A phenylalanine near the end of the target's last helix offers a large aromatic surface, with alanines and a leucine close by in the sequence. The target is the archaeal DNA-directed RNA polymerase subunit Rpo11, and the binder is a helical minibinder of 92 residues. Every structure and binding effect described here is predicted by computation, not measured.

The target sequence: MPVKLLKNEGSELRLRLIGEDHTTLQLFRSRLNANPKVEYANYFTGHPDLDEPELFVRVKKGAKADKIVQDLCADIAKEFAGLAN

The starting binder: SKKEEERFIRLLVNIALVIAASQIKQKWEKIDKKESSKEKRRERRNEVAIRLMLELMKGMSPLEKRIFKELFKEEYGDDPAWQPTWEAVKKQ

Folding the sequences together gives this model.
Amino acid sequence: MPVKLLKNEGSELRLRLIGEDHTTLQLFRSRLNANPKVEYANYFTGHPDLDEPELFVRVKKGAKADKIVQDLCADIAKEFAGLAN
Amino acid sequence: SKKEEERFIRLLVNIALVIAASQIKQKWEKIDKKESSKEKRRERRNEVAIRLMLELMKGMSPLEKRIFKELFKEEYGDDPAWQPTWEAVKKQ
């Protein structure tokens, strides 16, 4: 499984993404930072030969980081469907 | 708890699905630019999508595979572009 949970505490979510490139990480970062419930999102790749990417998300008080990312996954899937053919 | 564990597994599986789908769409765009035949584009698109999704599933536990199929059907199962891939995924 290429996604590992590093931290999931209500307002913060931290994930390890094995073998991921910048394109997908940039998509998550861009969409999360556009969400008004998200305080900060970024990804960290480090050295390409030694480090595996990490995605970090912190959300505002009263929001749930895991739910926000779960909902984003569904929204992205709808966009992928709209590009069929 | 077991319920809480399954919720986190669903989150991780859904992220893995989105990442794989994004990678497939990037490869689809490359195929569309290089291949002028509509039939060959469709064939090559399906081949890469099936291969990448089945390779992803090989690394999954039985529980992760069940959740992956549920998510794939829910999010992609009605999309004609993903239909051949869904047919392969549901057999896993």
């Amino acid at each position: 499984m290429p996604v590992k949970l590093l931290k999931n505490e209500g307002s913060e979510l931290r994930l390890r993404l094995i073998g991921e490139d910048h394109t997908t990480l940039q998509l998550f970062r861009s969409r999360l930072n556009a969400n008004p419930k998200v305080e900060y999102a970024n990804y960290f790749t480090g050295h390409p030969d030694l480090d595996e990417p990490e995605l970090f998300v912190r959300v505002k008080k009263g929001a749930k980081a895991d739910k926000i990312v779960q909902d984003l996954c569904a929204d992205i899937a709808k966009e992928f469907a709209g590009l069929a053919n | 708890s077991k319920k809480e564990e399954e919720r986190f597994i669903r989150l991780l599986v859904n992220i893995a699905l989105v990442i794989a789908a994004s990678q497939i769409k990037q490869k689809w765009e490359k195929i569309d630019k290089k291949e002028s035949s509509k039939e060959k584009r469709r064939e090559r698109r399906n081949e890469v999508a099936i291969r990448l999704m089945l390779e992803l599933m090989k690394g999954m536990s039985p529980l992760e595979k069940r959740i992956f199929k549920e998510l794939f059907k829910e999010e992609y199962g009605d999309d004609p572009a993903w239909q051949p891939t869904w047919e392969a995924v549901k057999k896993q």

At the outset, Ile15 in the binder's first helix rests against target Val3, Leu17, Phe28 and Cys73. Each mutant is compared with the parent sequence, meaning the best design so far, and its replacements are carried forward only if it improves on that parent.

The first mutant, p.Ile19Val with p.Ser22Thr, is expected to be a weaker binder. Neither helix 1 position has a stable contact in the parent. Afterwards the binder shifts, with Val19 against target Asp66 and Gln70, and Thr22 against target Leu5. New contacts need not mean a better fit when the binder moves to make them.

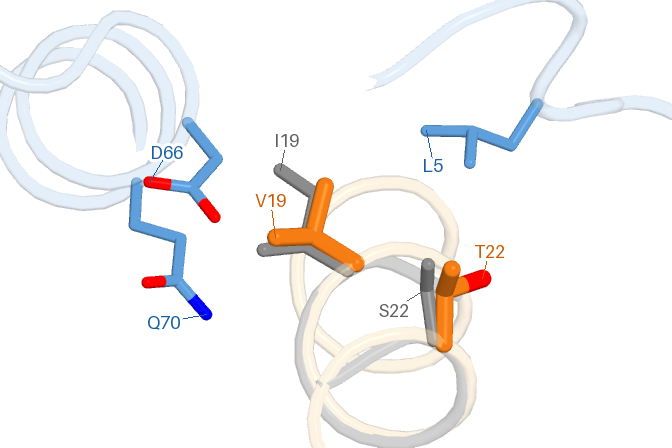
Replacements p.Ile19Val and p.Ser22Thr beside target Leu5, Asp66 and Gln70, with the old binder laid onto the new pose, old side chains gray, new ones orange and target residues blue. The close-ups each come from a single predicted structure, whose polar contacts are dashed; only those that persist from model to model count as bonds in the text.

Replacement p.Asn14Leu is expected to help. Asn14, in helix 1, has no consistent partner, whereas leucine lies against target Gln70 and Cys73. A nonpolar side chain plausibly suits the cysteine and the carbon stem of the glutamine. The binder also shifts, bringing its Val13, Ala16 and Glu64 against target Met1. This mutant becomes the parent sequence.

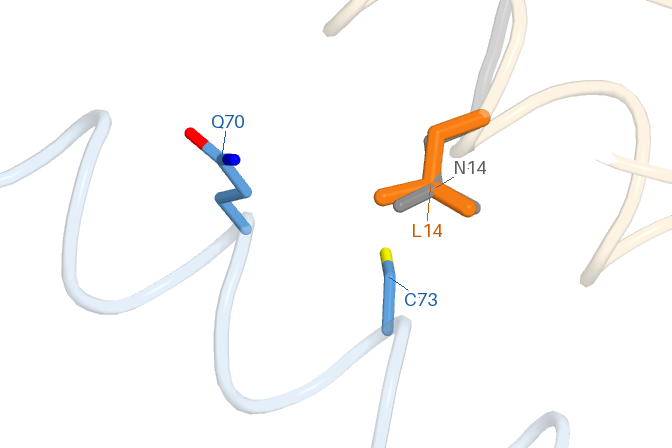
Replacement p.Asn14Leu with target Gln70 and Cys73.

Combining p.Asn46Ala and p.Gly59Gln, both in helix 2, is expected to give a stronger binder. Position 46 stays out of steady contact. Gln59 keeps the glycine's backbone-to-backbone hydrogen bond with target Met1 and adds packing against target Pro2. Elsewhere, binder Glu75 gains packing and a hydrogen bond to the backbone at target Lys78, while binder Ala16 leaves target Met1 and Pro2. The glutamine offers the more direct explanation, but neither replacement is tested alone. Both are kept.

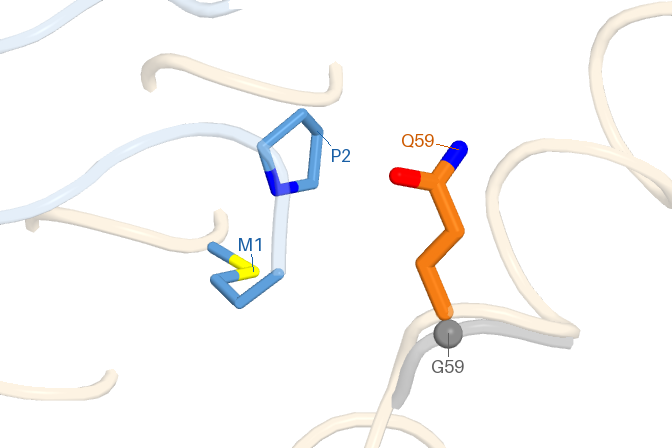
Replacement p.Gly59Gln with target Met1 and Pro2.

With p.Ile9Leu, predicted binding is essentially unchanged. Neither isomer engages the target from this helix 1 position. Binder Val18 loses target Ala77 and binder Gln59 loses target Pro2, apparently at little cost. The parent stays.

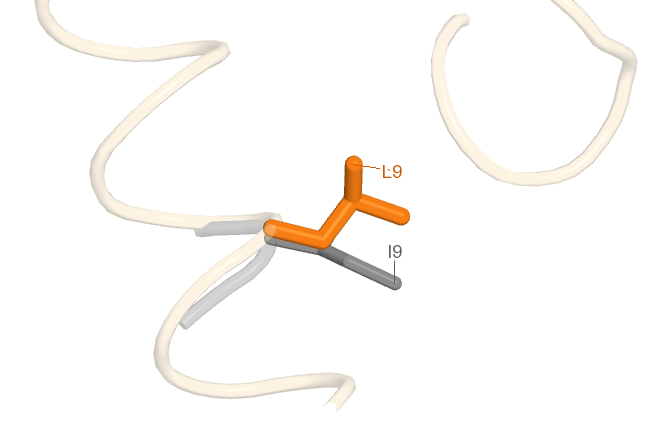
Replacement p.Ile9Leu, with no target residue near enough to draw.

The helix 1 replacements p.Leu12Pro, p.Ile15Leu and p.Ala16Val are together expected to hurt greatly. Pro12 still meets target Val3, and binder Leu15 keeps target Val3 and Cys73 while trading target Val69 for Leu15 and Phe28. Val16 settles against target Met1, Pro2 and Val3, where alanine made only glancing contact. Farther away, binder Trp28 loses target Leu83, and binder Leu56 and Gln59 lose target Pro2. Proline lacks the amide hydrogen that a helix needs, so distortion is a reasonable suspicion, though its effect is not isolated.

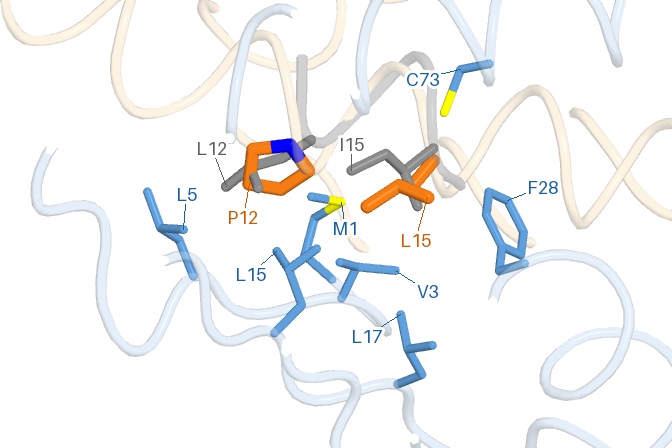
Replacements p.Ile15Leu and p.Leu12Pro among target residues including Val3, Leu15, Phe28 and Cys73.

The pair p.Val48Ala and p.Leu52Ile is expected to make little difference. These helix 2 positions have no lasting contact with the target before or after. Binder Glu75 gives up its interactions with target Lys78, which suggests that they are dispensable. Neither replacement is retained.

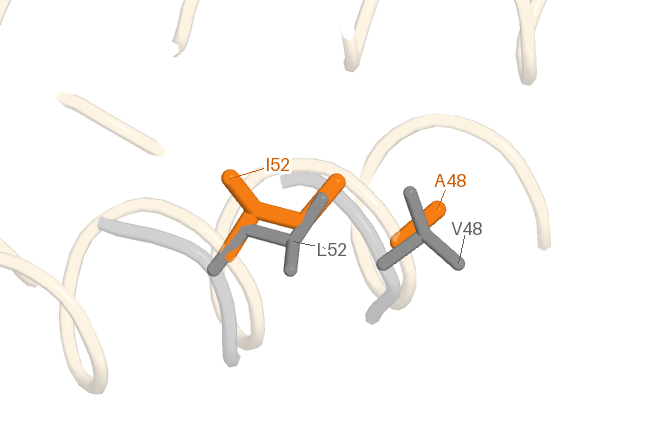
Replacements p.Val48Ala and p.Leu52Ile, with no target residue within drawing distance.

A mutant carrying p.Glu64Val, p.Asp79Glu and p.Ala81Ile is expected to be a far weaker binder. In the parent, Glu64 of helix 3 touches target Met1, and Ala81 of helix 4 touches target Leu83. Between those helices, loop residue Asp79 lies against target Ala81 and hydrogen-bonds to the backbone of target Gly82. The mutant cannot be placed reliably on the target, so there are no new contacts to tell us which replacement does the damage.

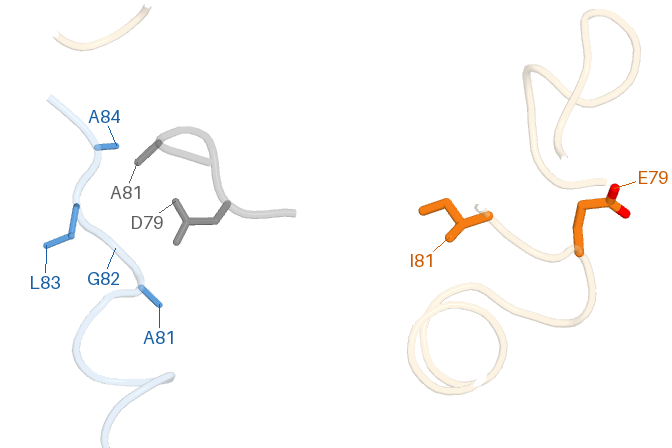
Replacements p.Ala81Ile and p.Asp79Glu, laid onto the parent's pose beside target Ala81, Gly82, Leu83 and Ala84.

For p.Glu5Lys with p.Ile50Lys, the expectation is much weaker binding. Unlike the glutamate, Lys5 in helix 1 reaches the target, touching its Phe80 and Ala84 and hydrogen-bonding to the Phe80 backbone. Meanwhile binder Phe8, Val18 and Trp28 lose target Leu5, Ala77 and Leu83, respectively. Position 50 in helix 2 has no regular target partner in either form. A charge there might disturb the binder's own packing, or Lys5 might favor a poorer arrangement.

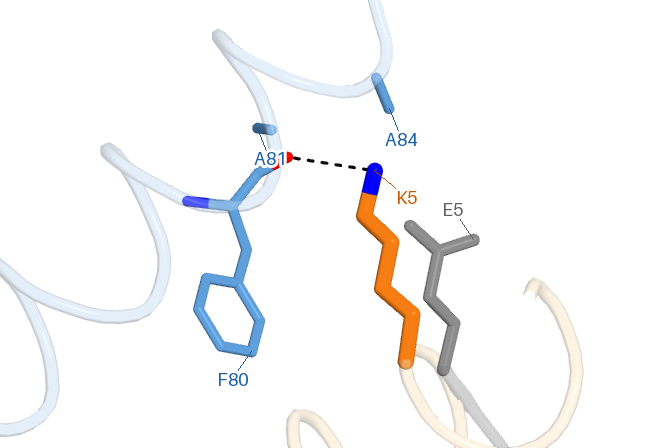
Replacement p.Glu5Lys with target Phe80, Ala81 and Ala84, the old binder superimposed on the new pose.

Introducing p.Val13Phe and p.Tyr76Phe is expected to hurt. The parent's Tyr76, in helix 3, lies across target Ala77, Phe80 and Ala81 and hydrogen-bonds to the Ala77 backbone. The mutant docks differently: its Phe76 holds none of these contacts, and position 13 in helix 1 moves from target Met1 to Ala77. Either the missing hydroxyl or the extra bulk at position 13 could be responsible.

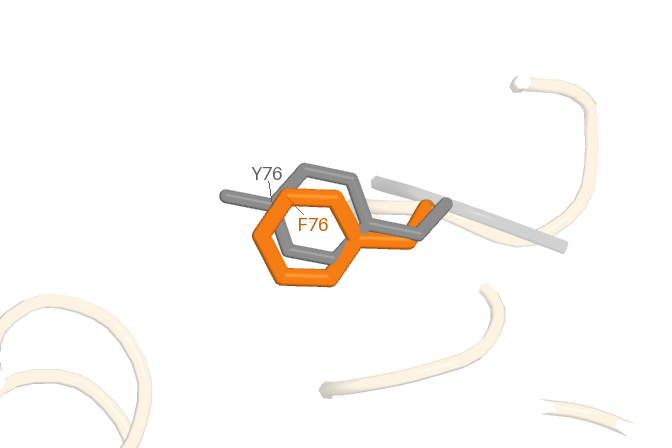
Replacement p.Tyr76Phe, with the old binder laid onto the new pose and no target residue close enough to show.

On its own, p.Tyr76Val is expected to yield a weaker binder. Valine only grazes target Ala77, with neither the hydrogen bond nor the reach to target Phe80 and Ala81. Binder Val18 and Glu75 also lose target Ala77 and Lys78, respectively, although binder Leu14 picks up target Gln70. This single replacement isolates position 76, and both mutants here are consistent with a need for the ring and its hydroxyl.

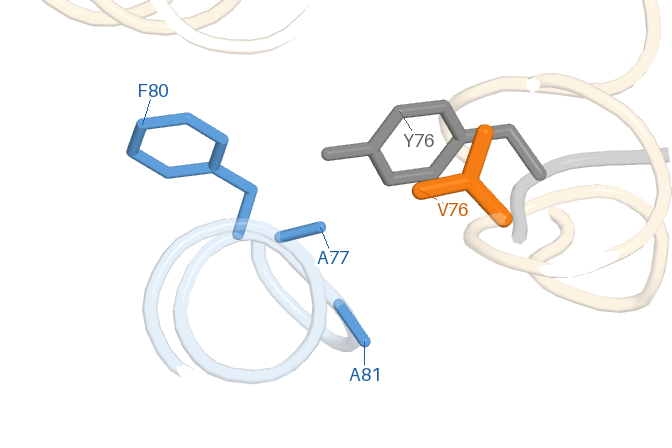
Replacement p.Tyr76Val with target Ala77, Phe80 and Ala81.

Replacement p.Ala21Val is expected neither to help nor to hurt. Both side chains touch target Phe80 from helix 1, so the added carbons find no new partner. Binder Val18 and Gln59 slip away from target Ala77 and Pro2, respectively. The parent keeps its alanine.

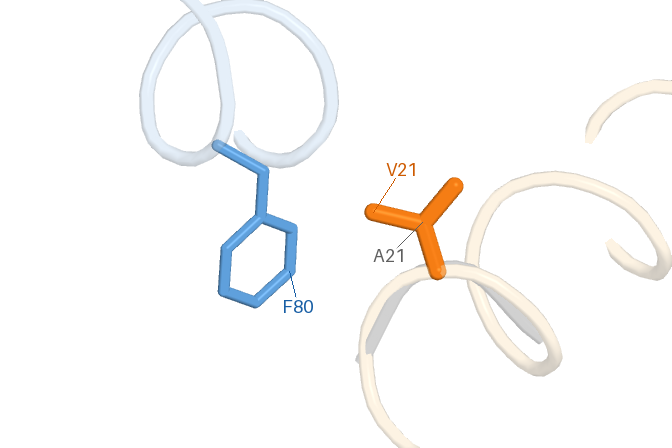
Replacement p.Ala21Val beside target Phe80.

The mutant with p.Phe8Tyr, p.Leu17Phe and p.Ala49Gly is expected to be a stronger binder. In helix 1, Tyr8 keeps target Leu5 and extends to target Asn8, while Phe17 brushes target Ala77, where the leucine had no settled contact. Position 49 in helix 2 remains unengaged. Binder Leu12 gains target Leu5 and binder Leu14 gains target Gln70, as binder Val18 and Glu75 release target Ala77 and Lys78. Helix 1 may be better seated, but no single replacement can take the credit. All three enter the parent sequence.

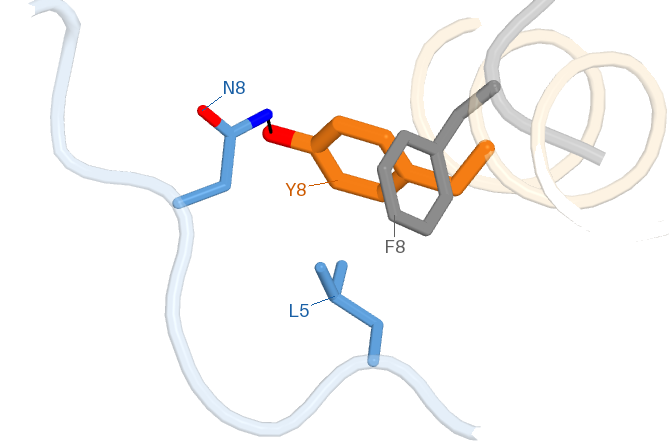
Replacement p.Phe8Tyr with target Leu5 and Asn8.

Binding is expected to stay about level with p.Tyr8Gln and p.Glu75Val. Gln8 retains target Leu5 but not Asn8, and Val75 in helix 3 meets target Ala77 as the glutamate does. Binder Arg45 loses its hydrogen bond to the backbone of target Ala84. Neither the ring at position 8 nor the charge at position 75 seems essential, and the parent is unchanged.

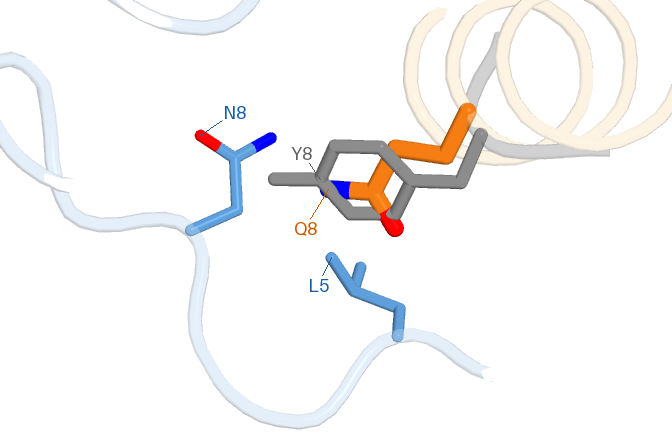
Replacement p.Tyr8Gln with target Leu5 and Asn8.

The single replacement p.Ile19Asn is expected to hurt. In the current parent, Ile19 of helix 1 nestles among target Leu17, Glu20, Thr24 and Phe28. Asparagine holds only Glu20, to which it adds a hydrogen bond, and binder Arg45 loses its bond to target Ala84. The likely lesson is that a new polar interaction does not repay the loss of packing over a largely hydrophobic patch.

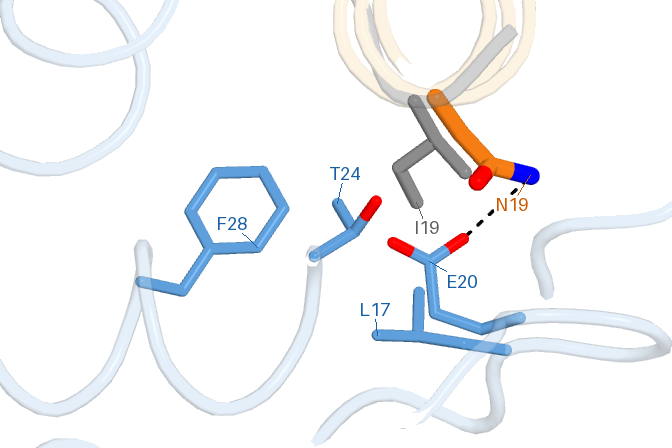
Replacement p.Ile19Asn with target Leu17, Glu20, Thr24 and Phe28.

Together, p.Ala21Asn, p.Arg42Gln and p.Glu75Asp are expected to make a much weaker binder. In the parent, Ala21 skims target Phe80, Arg42 of helix 2 hydrogen-bonds to the backbone of target Asn85, and Glu75 rests on target Ala77. The mutant adopts another pose, in which none of the new residues stays in contact. A polar group beside the phenylalanine or the shorter reach at position 42 could each contribute, but the three effects cannot be separated.

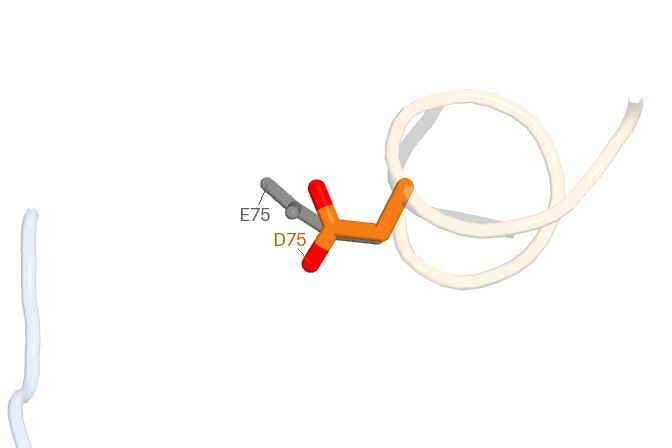
Replacement p.Glu75Asp, with the old binder superimposed on the new pose and no target residue near enough to draw.

Pairing p.Tyr8Asn with p.Asp79Ile leaves expected binding about the same. The new asparagine keeps target Leu5 and forms a hydrogen bond with target Asn8. In the binder's loop, Ile79 exchanges the aspartate's hydrogen bond to target Gly82 for packing against target Ala81, and binder Arg45 again loses target Ala84. Both positions may be tolerant, or gains and losses may cancel. The parent stands.

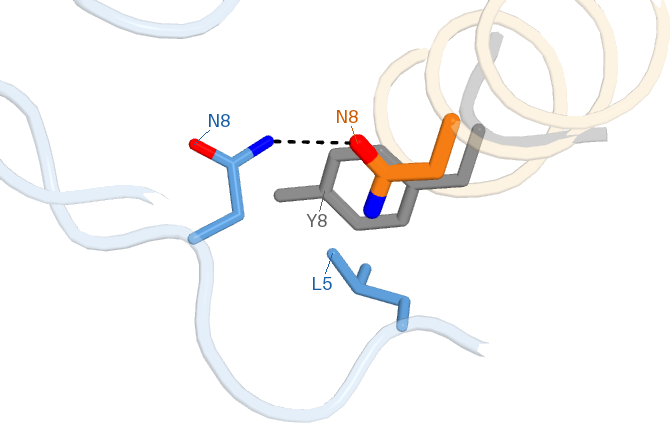
Replacement p.Tyr8Asn with target Leu5 and Asn8.

The replacements p.Lys25Leu and p.Arg42His are expected to hurt severely. Lys25 in helix 1 lies along target Phe80 and Leu83, whereas leucine meets target Phe80 and Ala84. His42 loses the arginine's bond to the backbone of target Asn85. Target Phe80 also loses its packing with binder Tyr76 and its backbone hydrogen bond with binder Trp82. Both mutants lacking Arg42 fare much worse, which suggests that its long hydrogen-bonding side chain matters, although it is never replaced alone.

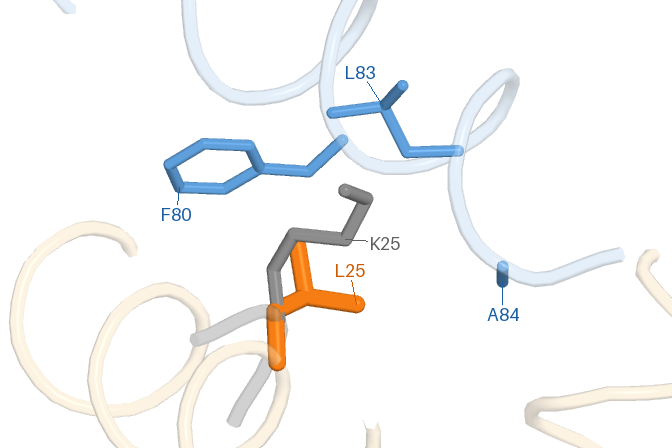
Replacement p.Lys25Leu with target Phe80, Leu83 and Ala84.

The best design overall carries p.Phe8Tyr, p.Asn14Leu, p.Leu17Phe, p.Asn46Ala, p.Ala49Gly and p.Gly59Gln. It is expected to be a far stronger binder than the starting design, and its interface is predicted with confidence.

Its sequence: SKKEEERYIRLLVLIAFVIAASQIKQKWEKIDKKESSKEKRRERRAEVGIRLMLELMKQMSPLEKRIFKELFKEEYGDDPAWQPTWEAVKKQ

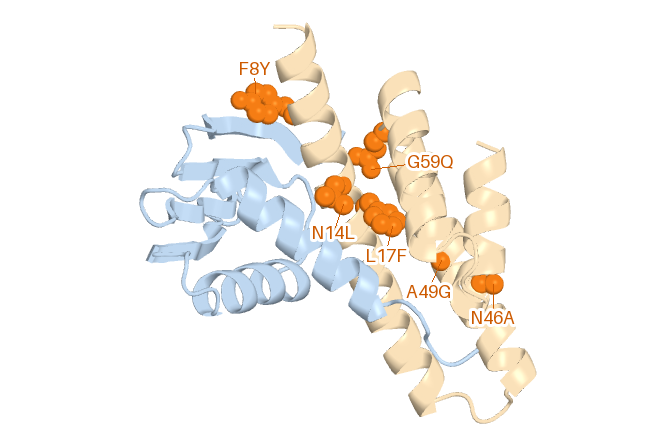
The whole final complex, with the target pale blue, the binder pale orange and side chains that differ from the start shown as orange spheres.

Against this target, the predictions favor a first helix with a continuous nonpolar face. Binder Leu14 covers target Gln70 and Cys73, and binder Ile19 covers target Leu17, Thr24 and Phe28. At both positions, single replacements favor the aliphatic side chain over asparagine. Binder Ile15 sits against target Val3, Leu15, Val69 and Cys73, and binder Leu11, Leu12 and Val18 extend the face. At the target's N-terminus, the favored design places Gln59 against target Met1 and Pro2.

Around target Phe80, the predictions favor packing combined with hydrogen bonds to the target's backbone. Tyrosine at binder position 76 supplies both and has the clearest support. The evidence for long side chains at binder Lys25 and Arg42 comes only from combined replacements. Binder positions 8 and 9 appear more forgiving, and positions 21 and 75 accept valine.

The models argue against shrinking binder Tyr76 or making Ile19 polar. Less certainly, they disfavor proline within helix 1, the loss of Arg42, and new contacts that come at the price of established packing.